The target is a DUF4280 domain-containing protein: MSGFLLNTGSTLLCPHAGQVSIITTNVRVKVDGQPAVTFSDTYLVSGCPFTIPPSKPQPCVKVQWLVPATRVRVGGQPVLLQSSSGLCQSAEQIPQGPPNVVMTQVRVKGT

The starting binder is a nanobody: QVQLQESGGGLVQPGGSLRLSCAASGTDFEYYANGWYRQAPGKERELVASINNHGRARYAESVEGRFTISRDNVKNTLYLQMNSLKPEDTAMYYCRDFFHQSWGQGTQVTVSS

Here is the predicted structure of the unmutated complex.
């Protein structure tokens, strides 16, 4: 599946609109002016308001990616694409639904 | 199966207003974040506004102050009130359920004099 590459400027949200912060050590390979991000980078969710009814908090705290790019790599690691699949997870590693890529660069596609 | 049906688009003069609606079935909007996207000719879809399950809204810079997203949980319907419309707002508008990642068919908004 092809799609636009993610970079550190991409906006990702969990299913509850918590915001994903991307932590990468890649500073050398840039896509549309910002570092590309990979399968091995860290994706943390903050601000997720999800509660299990009636009021038990179970917020998303991280993204676990499942299917990254199959061809394009940075530093030996597959990059992530707009079309990549993953799961947002609670601290207990309970799946909360997919990450939503709501914005990314539109110059470079990959597979 | 999640089904999303957008309505309320049309032709409007600059400075005018429109209210878009998105009726949902097969999902409950109140449990998840939802959003409105738009796609202008030759461009990619972009998020215009989102609302989380507690009702907190966020907006793209280009529409902040002019557009208001809201949700009616009884009717399971998402709204976008668009005021002070500009020719640059001309696009097909789509709603989306962030959990199921479903799209509706869209409603066209055209702003021209």
């Amino acid at each position: 599946m092809s799609g636009f590459l993610l970079n550190t400027g991409s906006t990702l949200l969990c299913p509850h609109a918590g915001q994903v912060s991307i932590i990468t050590t890649n500073v050398r390979v840039k896509v549309d002016g910002q570092p590309a991000v990979t399968f091995s980078d860290t994706y943390l969710v903050s601000g997720c308001p999800f509660t299990i009814p009636p009021s038990k908090p179970q917020p998303c705290v991280k993204v676990q990616w499942l299917v990254p790019a199959t061809r394009v790599r940075v530093g030996g690691q597959p990059v992530l694409l707009q079309s990549s699949s993953g799961l947002c997870q609670s601290a207990e590693q309970i799946p909360q639904g997919p990450p939503n890529v709501v914005m990314t660069q539109v110059r470079v596609k990959g597979t | 199966q999640v089904q999303l049906q957008e309505s309320g688009g049309g032709l409007v003069q600059p400075g005018g207003s429109l209210r878009l609606s998105c009726a949902a079935s097969g999902t409950d909007f109140e449990y998840y974040a939802n959003g409105w996207y738009r796609q202008a000719p030759g461009k990619e879809r972009e998020l215009v506004a989102s609302i989380n399950n507690h009702g907190r809204a966020r907006y793209a810079e280009s529409v902040e102050g002019r557009f208001t997203i809201s949700r009616d949980n009884v009717k399971n319907t998402l709204y976008l009130q668009m005021n002070s419309l500009k020719p640059e707002d001309t696009a097909m508008y789509y709603c989306r359920d962030f959990f199921h990642q479903s799209w509706g068919q869209g409603t066209q908004v055209t702003v021209s004099s």

The site combines strand residues of the target, including Leu13, Ala17, Asn100 and Val102, with loops carrying Pro15, His16, Pro49 and the stretch from Gln96 to Pro99. The nanobody reaches it with all three CDR loops and part of its framework. Numbering runs sequentially along each chain and follows no antibody scheme.

All structures and binding outcomes here are computed, not measured. Each candidate is built from and compared with the best design so far, called the reference.

Q: Would a candidate with binder His54 to Tyr and Phe98 to Tyr bind better or worse than the reference?

A: Worse, by prediction. In the reference, His54 in CDR2 rests against target Pro49 and hydrogen-bonds to its backbone. Phe98 in CDR3 packs against target Leu13, Pro15 and Asn100, and its backbone hydrogen-bonds to Asn100. The candidate has no reliable modelled position, so either replacement could be responsible.

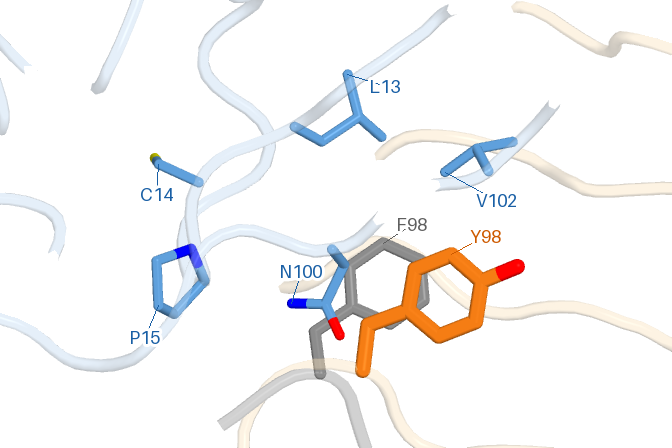
Phe98 to Tyr beside target Leu13, Pro15, Asn100 and Val102, with the old side chain gray, the new one orange and the target's residues blue. The close-ups each come from a single predicted structure, whose polar contacts are dashed; the text counts only contacts that most of the models share.

Q: Would binder Phe98 to Tyr alone strengthen the grip on the target?

A: No, it is predicted to weaken it, and again the binding arrangement is uncertain. Tyrosine adds only a hydroxyl, which suggests that the largely nonpolar patch around target Leu13 and Pro15 lacks the room or a polar partner for it.

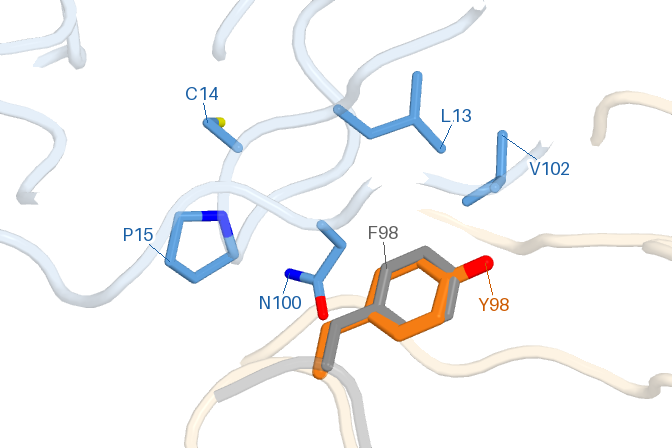
Phe98 to Tyr beside target Leu13, Cys14, Pro15, Asn100 and Val102.

Q: Is binder Ser50 to Leu expected to keep, gain or lose binding?

A: It is expected to gain a great deal. Ser50 in CDR2 has no consistent contact with the target, while leucine just reaches target Leu13 and Ala17. Binder Arg58 also gains a hydrogen bond to the backbone of target Ala17, and binder Phe98 adds packing against target Val102. Leucine's own contact is light, so it may work by filling a nonpolar gap and settling its neighbours. This candidate becomes the reference.

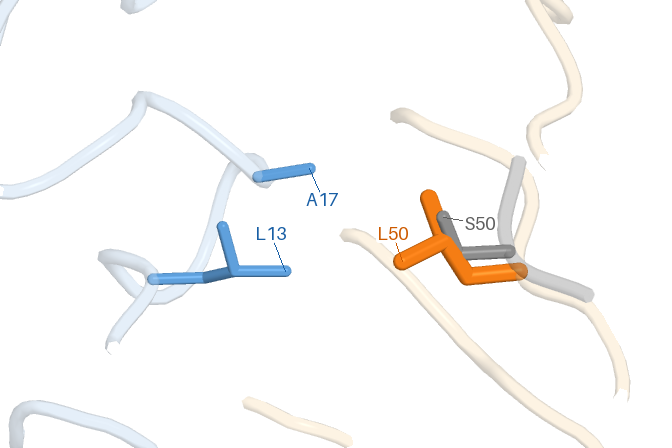
Ser50 to Leu beside target Leu13 and Ala17.

Q: How would binder Leu50 to Ser with His100 to Tyr change the interaction?

A: The prediction is a weaker interaction. Serine only grazes target Leu13, and binder Phe98 loses target Val102. New contacts from binder Tyr32 to target His16 and binder Asn52 to target Pro49 evidently do not compensate. Position 100 in CDR3 holds no lasting contact with either side chain, so giving up leucine is the likelier cause.

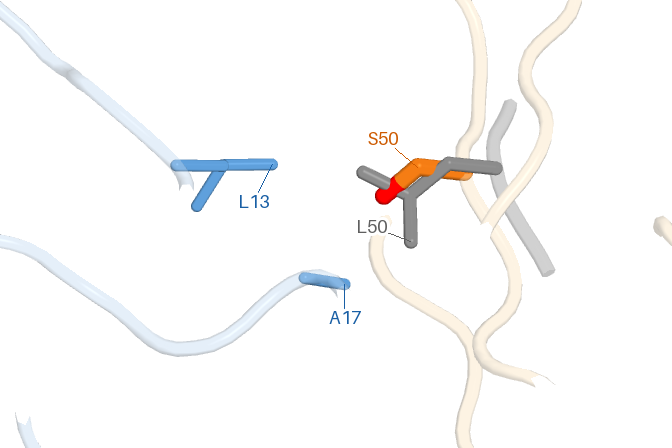
Leu50 to Ser beside target Leu13 and Ala17.

Q: Would Tyr31 to Arg with Phe99 to Arg make the binder better?

A: Probably not; predicted binding looks about the same. Position 31 in CDR1 brushes target His16 and Phe50 both before and after. In CDR3, Phe99 lies against target Pro15, Gln96 and Gly97, and arginine keeps only Gly97. Neither ring seems essential, perhaps because arginine's long stem supplies some of the same nonpolar surface.

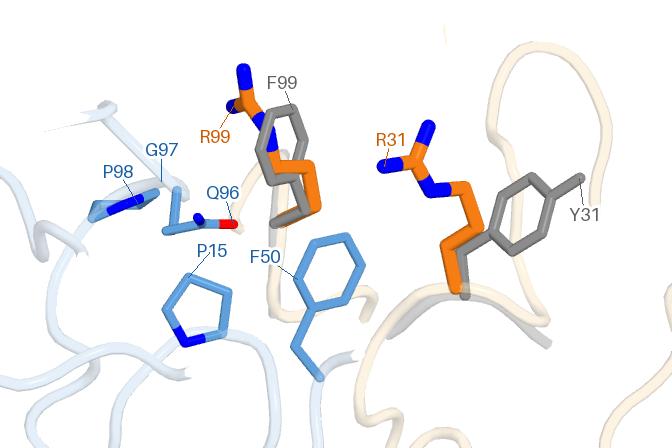
Phe99 to Arg and Tyr31 to Arg, with target Pro15, Phe50, Gln96, Gly97 and Pro98.

Q: Would binder Leu50 to Pro with Arg58 to Gly bind better or worse than the reference?

A: Far worse in the model, with no dependable placement on the target. These CDR2 replacements remove both the leucine beside target Leu13 and the arginine that hydrogen-bonds to the backbone of target Ala17. Proline restricts a backbone and glycine loosens it, so the binder's own shape may suffer too.

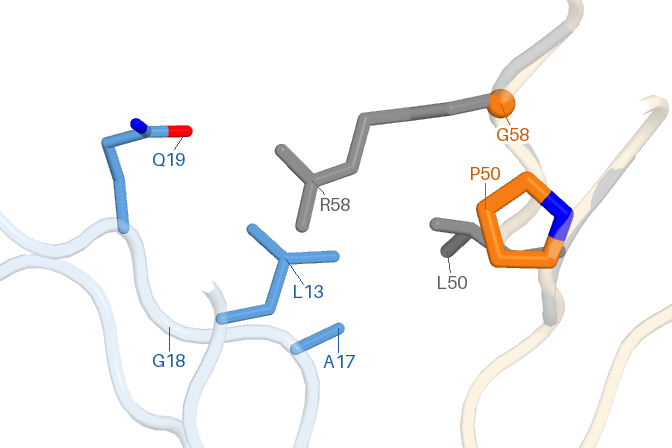
Arg58 to Gly and Leu50 to Pro, laid onto the earlier design's pose, with target Leu13, Ala17, Gly18 and Gln19.

Q: Would binder Tyr31 to Gln with Phe98 to Ile strengthen the grip?

A: No, the computed grip is much weaker, and the complex cannot be modelled with confidence. Tyr31 only skims target His16 and Phe50, whereas Phe98 spans target Leu13, Pro15, Asn100 and Val102. Short, branched isoleucine is a poor copy of a flat ring and is the stronger suspect, though it is not tested alone.

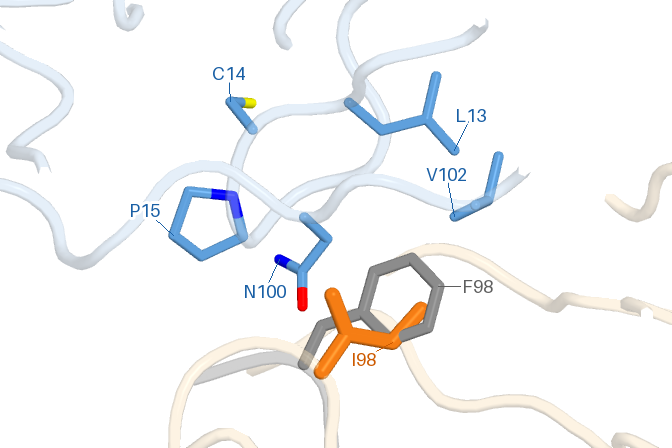
Phe98 to Ile, laid onto the earlier design's pose, with target Leu13, Cys14, Pro15, Asn100 and Val102.

Q: Is binder Tyr32 to Lys likely to keep, gain or lose binding?

A: It is predicted to lose heavily, and no convincing pose emerges. Tyr32 in CDR1 makes only glancing contact with target Pro15 and His16, too little to explain the loss. One possibility is that its ring supports the loop, where neighbouring Ala33 forms a backbone-to-backbone hydrogen bond with target Pro15.

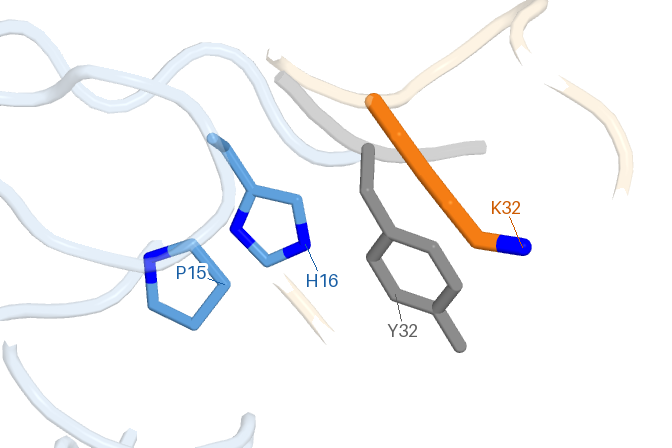
Tyr32 to Lys beside target Pro15 and His16.

Q: How would binder Phe99 to Glu with Gln101 to Pro change the interaction?

A: It would weaken it greatly, according to the model. Glutamate only skims the target surface that Phe99 packs against. Gln101 in CDR3 lies against target Pro98 and hydrogen-bonds to target Asn100 and the backbone of target Pro99. Proline keeps the packing but loses both bonds. That is a plausible cause, although the new negative charge at 99 may contribute.

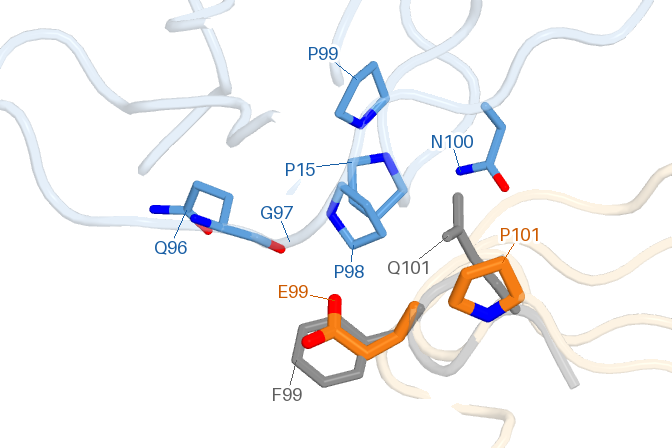
Phe99 to Glu and Gln101 to Pro, with target Pro15 and Gln96 through Asn100.

Q: Would Phe99 to Lys make the binder better?

A: Probably not; it looks essentially unchanged in the prediction. Lysine trades the ring's packing for light contact with target Pro15, Gln96, Gly97 and Pro98, while binder Tyr32 settles against target His16. As the arginine candidate suggests, position 99 can accept a long, positively charged side chain.

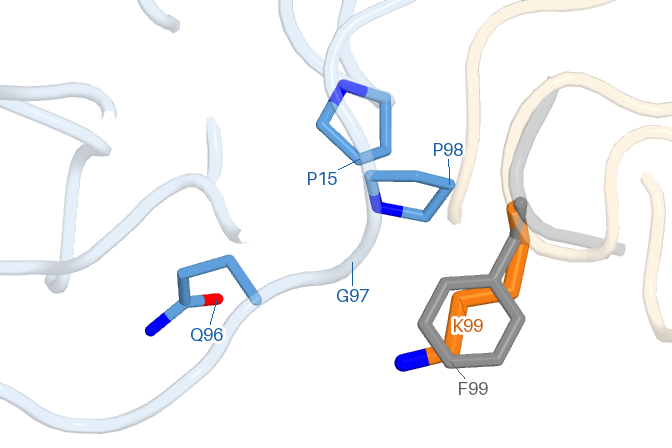
Phe99 to Lys beside target Pro15, Gln96, Gly97 and Pro98.

Q: Would binder Leu50 to Ser with His54 to Tyr bind better or worse than the reference?

A: Much worse, by prediction, and its placement is uncertain. Going back to serine surrenders a known gain. Tyrosine is also longer than histidine and may be unable to reproduce its hydrogen bond to the backbone of target Pro49, but its share of the loss is not isolated.

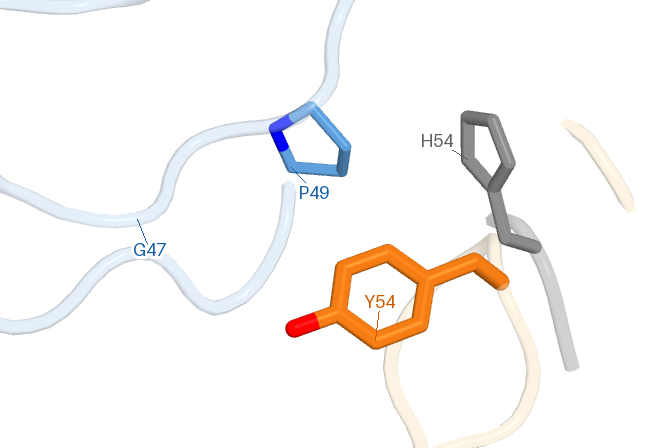
His54 to Tyr beside target Gly47 and Pro49.

Q: Would binder Arg96 to Gln strengthen the grip?

A: No, modelled binding stays roughly where it is. Both side chains at this CDR3 position lightly touch target Asn100, so the positive charge appears dispensable. Framework residue Glu44 loses its contact with target Val106 at little apparent cost.

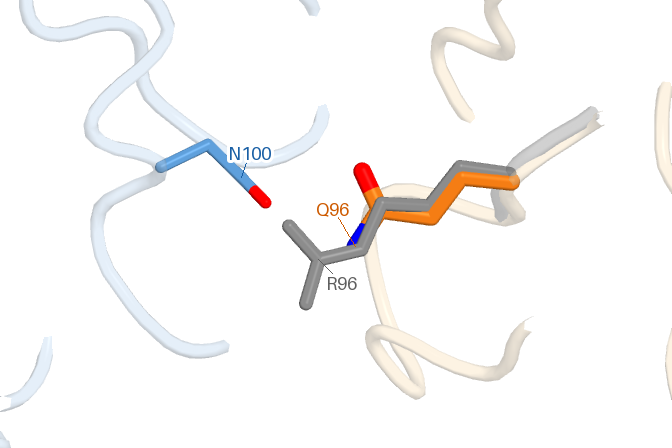
Binder Arg96 to Gln beside target Asn100.

Q: Is binder Phe98 to Leu with Phe99 to Val expected to keep, gain or lose binding?

A: A large loss is expected. Leu98 retains target Pro15 and the packing and hydrogen bond with target Asn100, but no longer packs against Leu13 or Val102. Val99 keeps only target Pro15. Binder Tyr32 gains target His16, yet the smaller pair leaves CDR3 covering less of the site. Since position 99 can do without its ring, position 98 probably matters more.

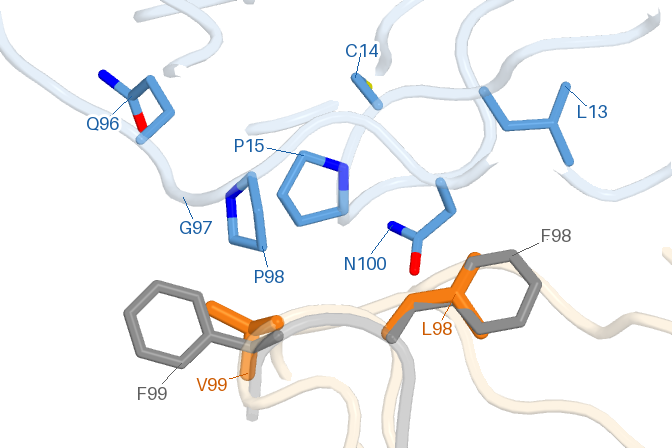
Phe98 to Leu and Phe99 to Val, with target Leu13 through Pro15, Gln96 through Pro98, and Asn100.

Q: How would binder Phe98 to Ile with Phe99 to Trp change the interaction?

A: It would weaken it sharply in the model, which finds no trustworthy arrangement. A larger ring at 99 does not make up for removing the one that reaches target Leu13 and Val102. Tryptophan could be a problem itself, but the result fits every other candidate that replaces Phe98.

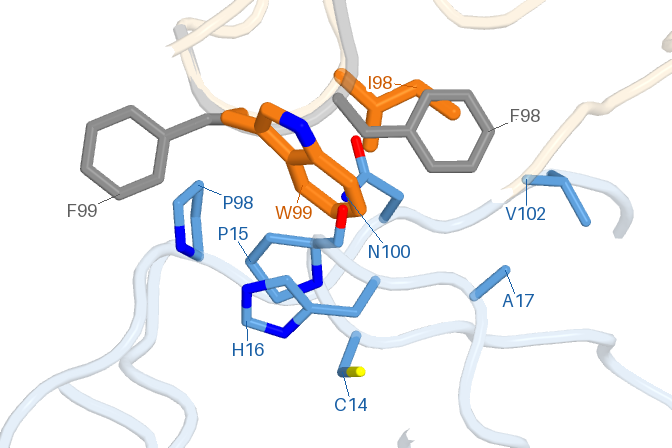
Phe98 to Ile and Phe99 to Trp, laid onto the earlier design's pose, with target Cys14 through Ala17, Pro98, Asn100 and Val102.

Q: Would Phe99 to Tyr with His100 to Thr make the binder better?

A: Probably, yes; predicted binding improves. Tyr99 packs against target Gln96 and Gly97 but gives up Pro15, and Thr100, like histidine, has no steady partner. The contacts do not explain the gain. A hydroxyl may suit this more polar part of the site, or threonine may help shape CDR3. Both replacements pass into the new reference.

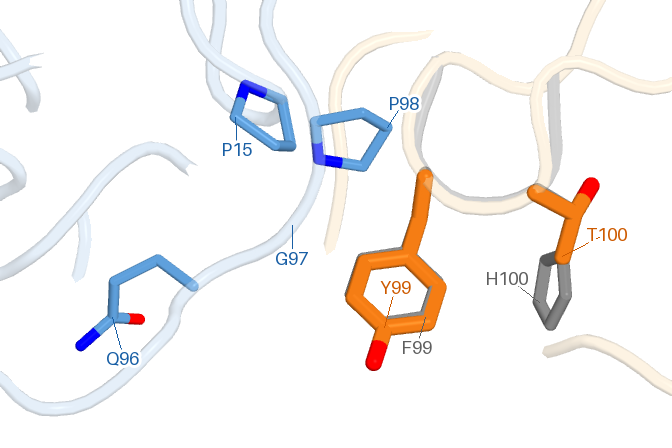
Phe99 to Tyr and His100 to Thr, with target Pro15, Gln96, Gly97 and Pro98.

Q: Would binder Asn34 to Gln with Asn52 to Asp bind better or worse than the reference?

A: Better, the model predicts. Position 34 in CDR1 still makes no regular contact, and position 52 in CDR2 still grazes target His16, Ala17 and Pro49. The gains appear nearby: binder Tyr31 now packs against target Phe50 and Pro53, and binder Tyr32 against target Pro15. The pair may seat CDR1 more closely, though neither can be credited alone. Both are carried forward.

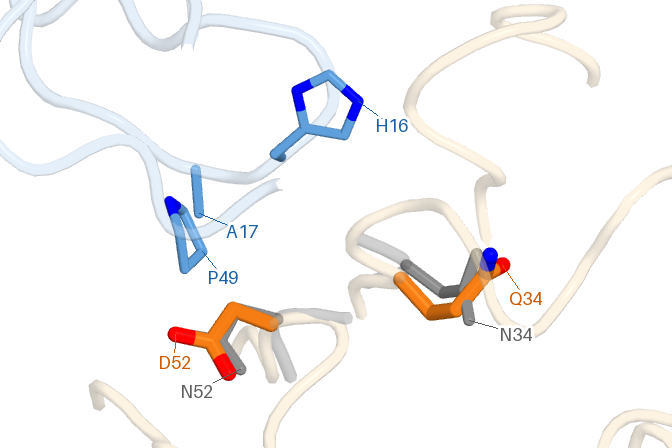
Asn52 to Asp and Asn34 to Gln, with target His16, Ala17 and Pro49.

Q: Would binder Gln101 to Leu strengthen the grip?

A: No, the predicted grip weakens. Leucine still rests against target Pro98, but its nonpolar side chain loses the hydrogen bonds to target Asn100 and the backbone of target Pro99. Proline loses the same bonds, so packing alone seems insufficient here.

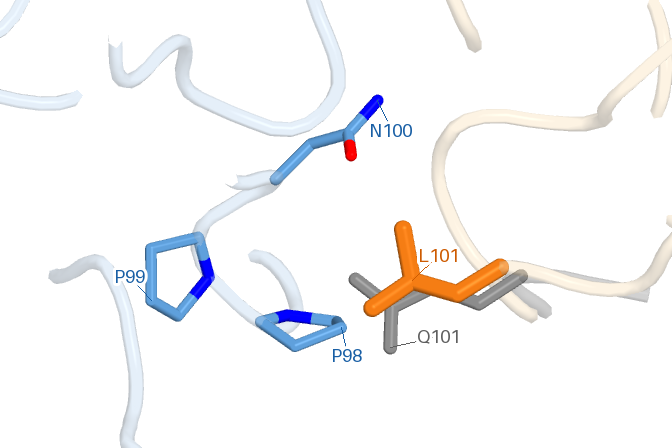
Gln101 to Leu beside target Pro98, Pro99 and Asn100.

The best design overall carries Asn34 to Gln, Ser50 to Leu, Asn52 to Asp, Phe99 to Tyr and His100 to Thr. It is predicted to bind far better than the start, with a confidently modelled interface.

Its sequence is: QVQLQESGGGLVQPGGSLRLSCAASGTDFEYYAQGWYRQAPGKERELVALIDNHGRARYAESVEGRFTISRDNVKNTLYLQMNSLKPEDTAMYYCRDFYTQSWGQGTQVTVSS

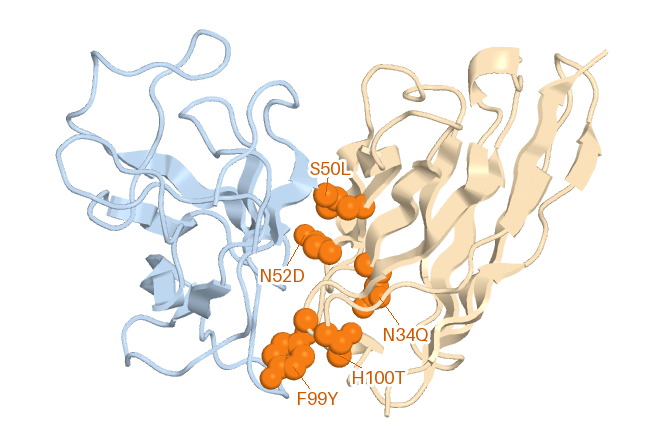
The final complex, with the target pale blue, the binder pale orange and side chains that differ from the start as orange spheres.

For this target, the predictions favor a nonpolar centre, with binder Phe98 spanning target Leu13, Pro15, Asn100 and Val102, and binder Leu50 close to target Leu13 and Ala17. Around it they favor hydrogen bonds from binder Gln101 to target Pro99 and Asn100, and keeping Tyr32 beside target Pro15 and His16. The best design also has Ala33, His54 and Arg58 bonding to the target backbone at Pro15, Pro49 and Ala17 respectively, though none is tested alone.

Binder positions 31, 96 and 99 appear more forgiving, and the gains from Tyr99 with Thr100 and from Gln34 with Asp52 are supported only as pairs. The predictions argue against replacing Phe98, even with tyrosine, and against serine at 50, lysine at 32, or a side chain at 101 that cannot form hydrogen bonds.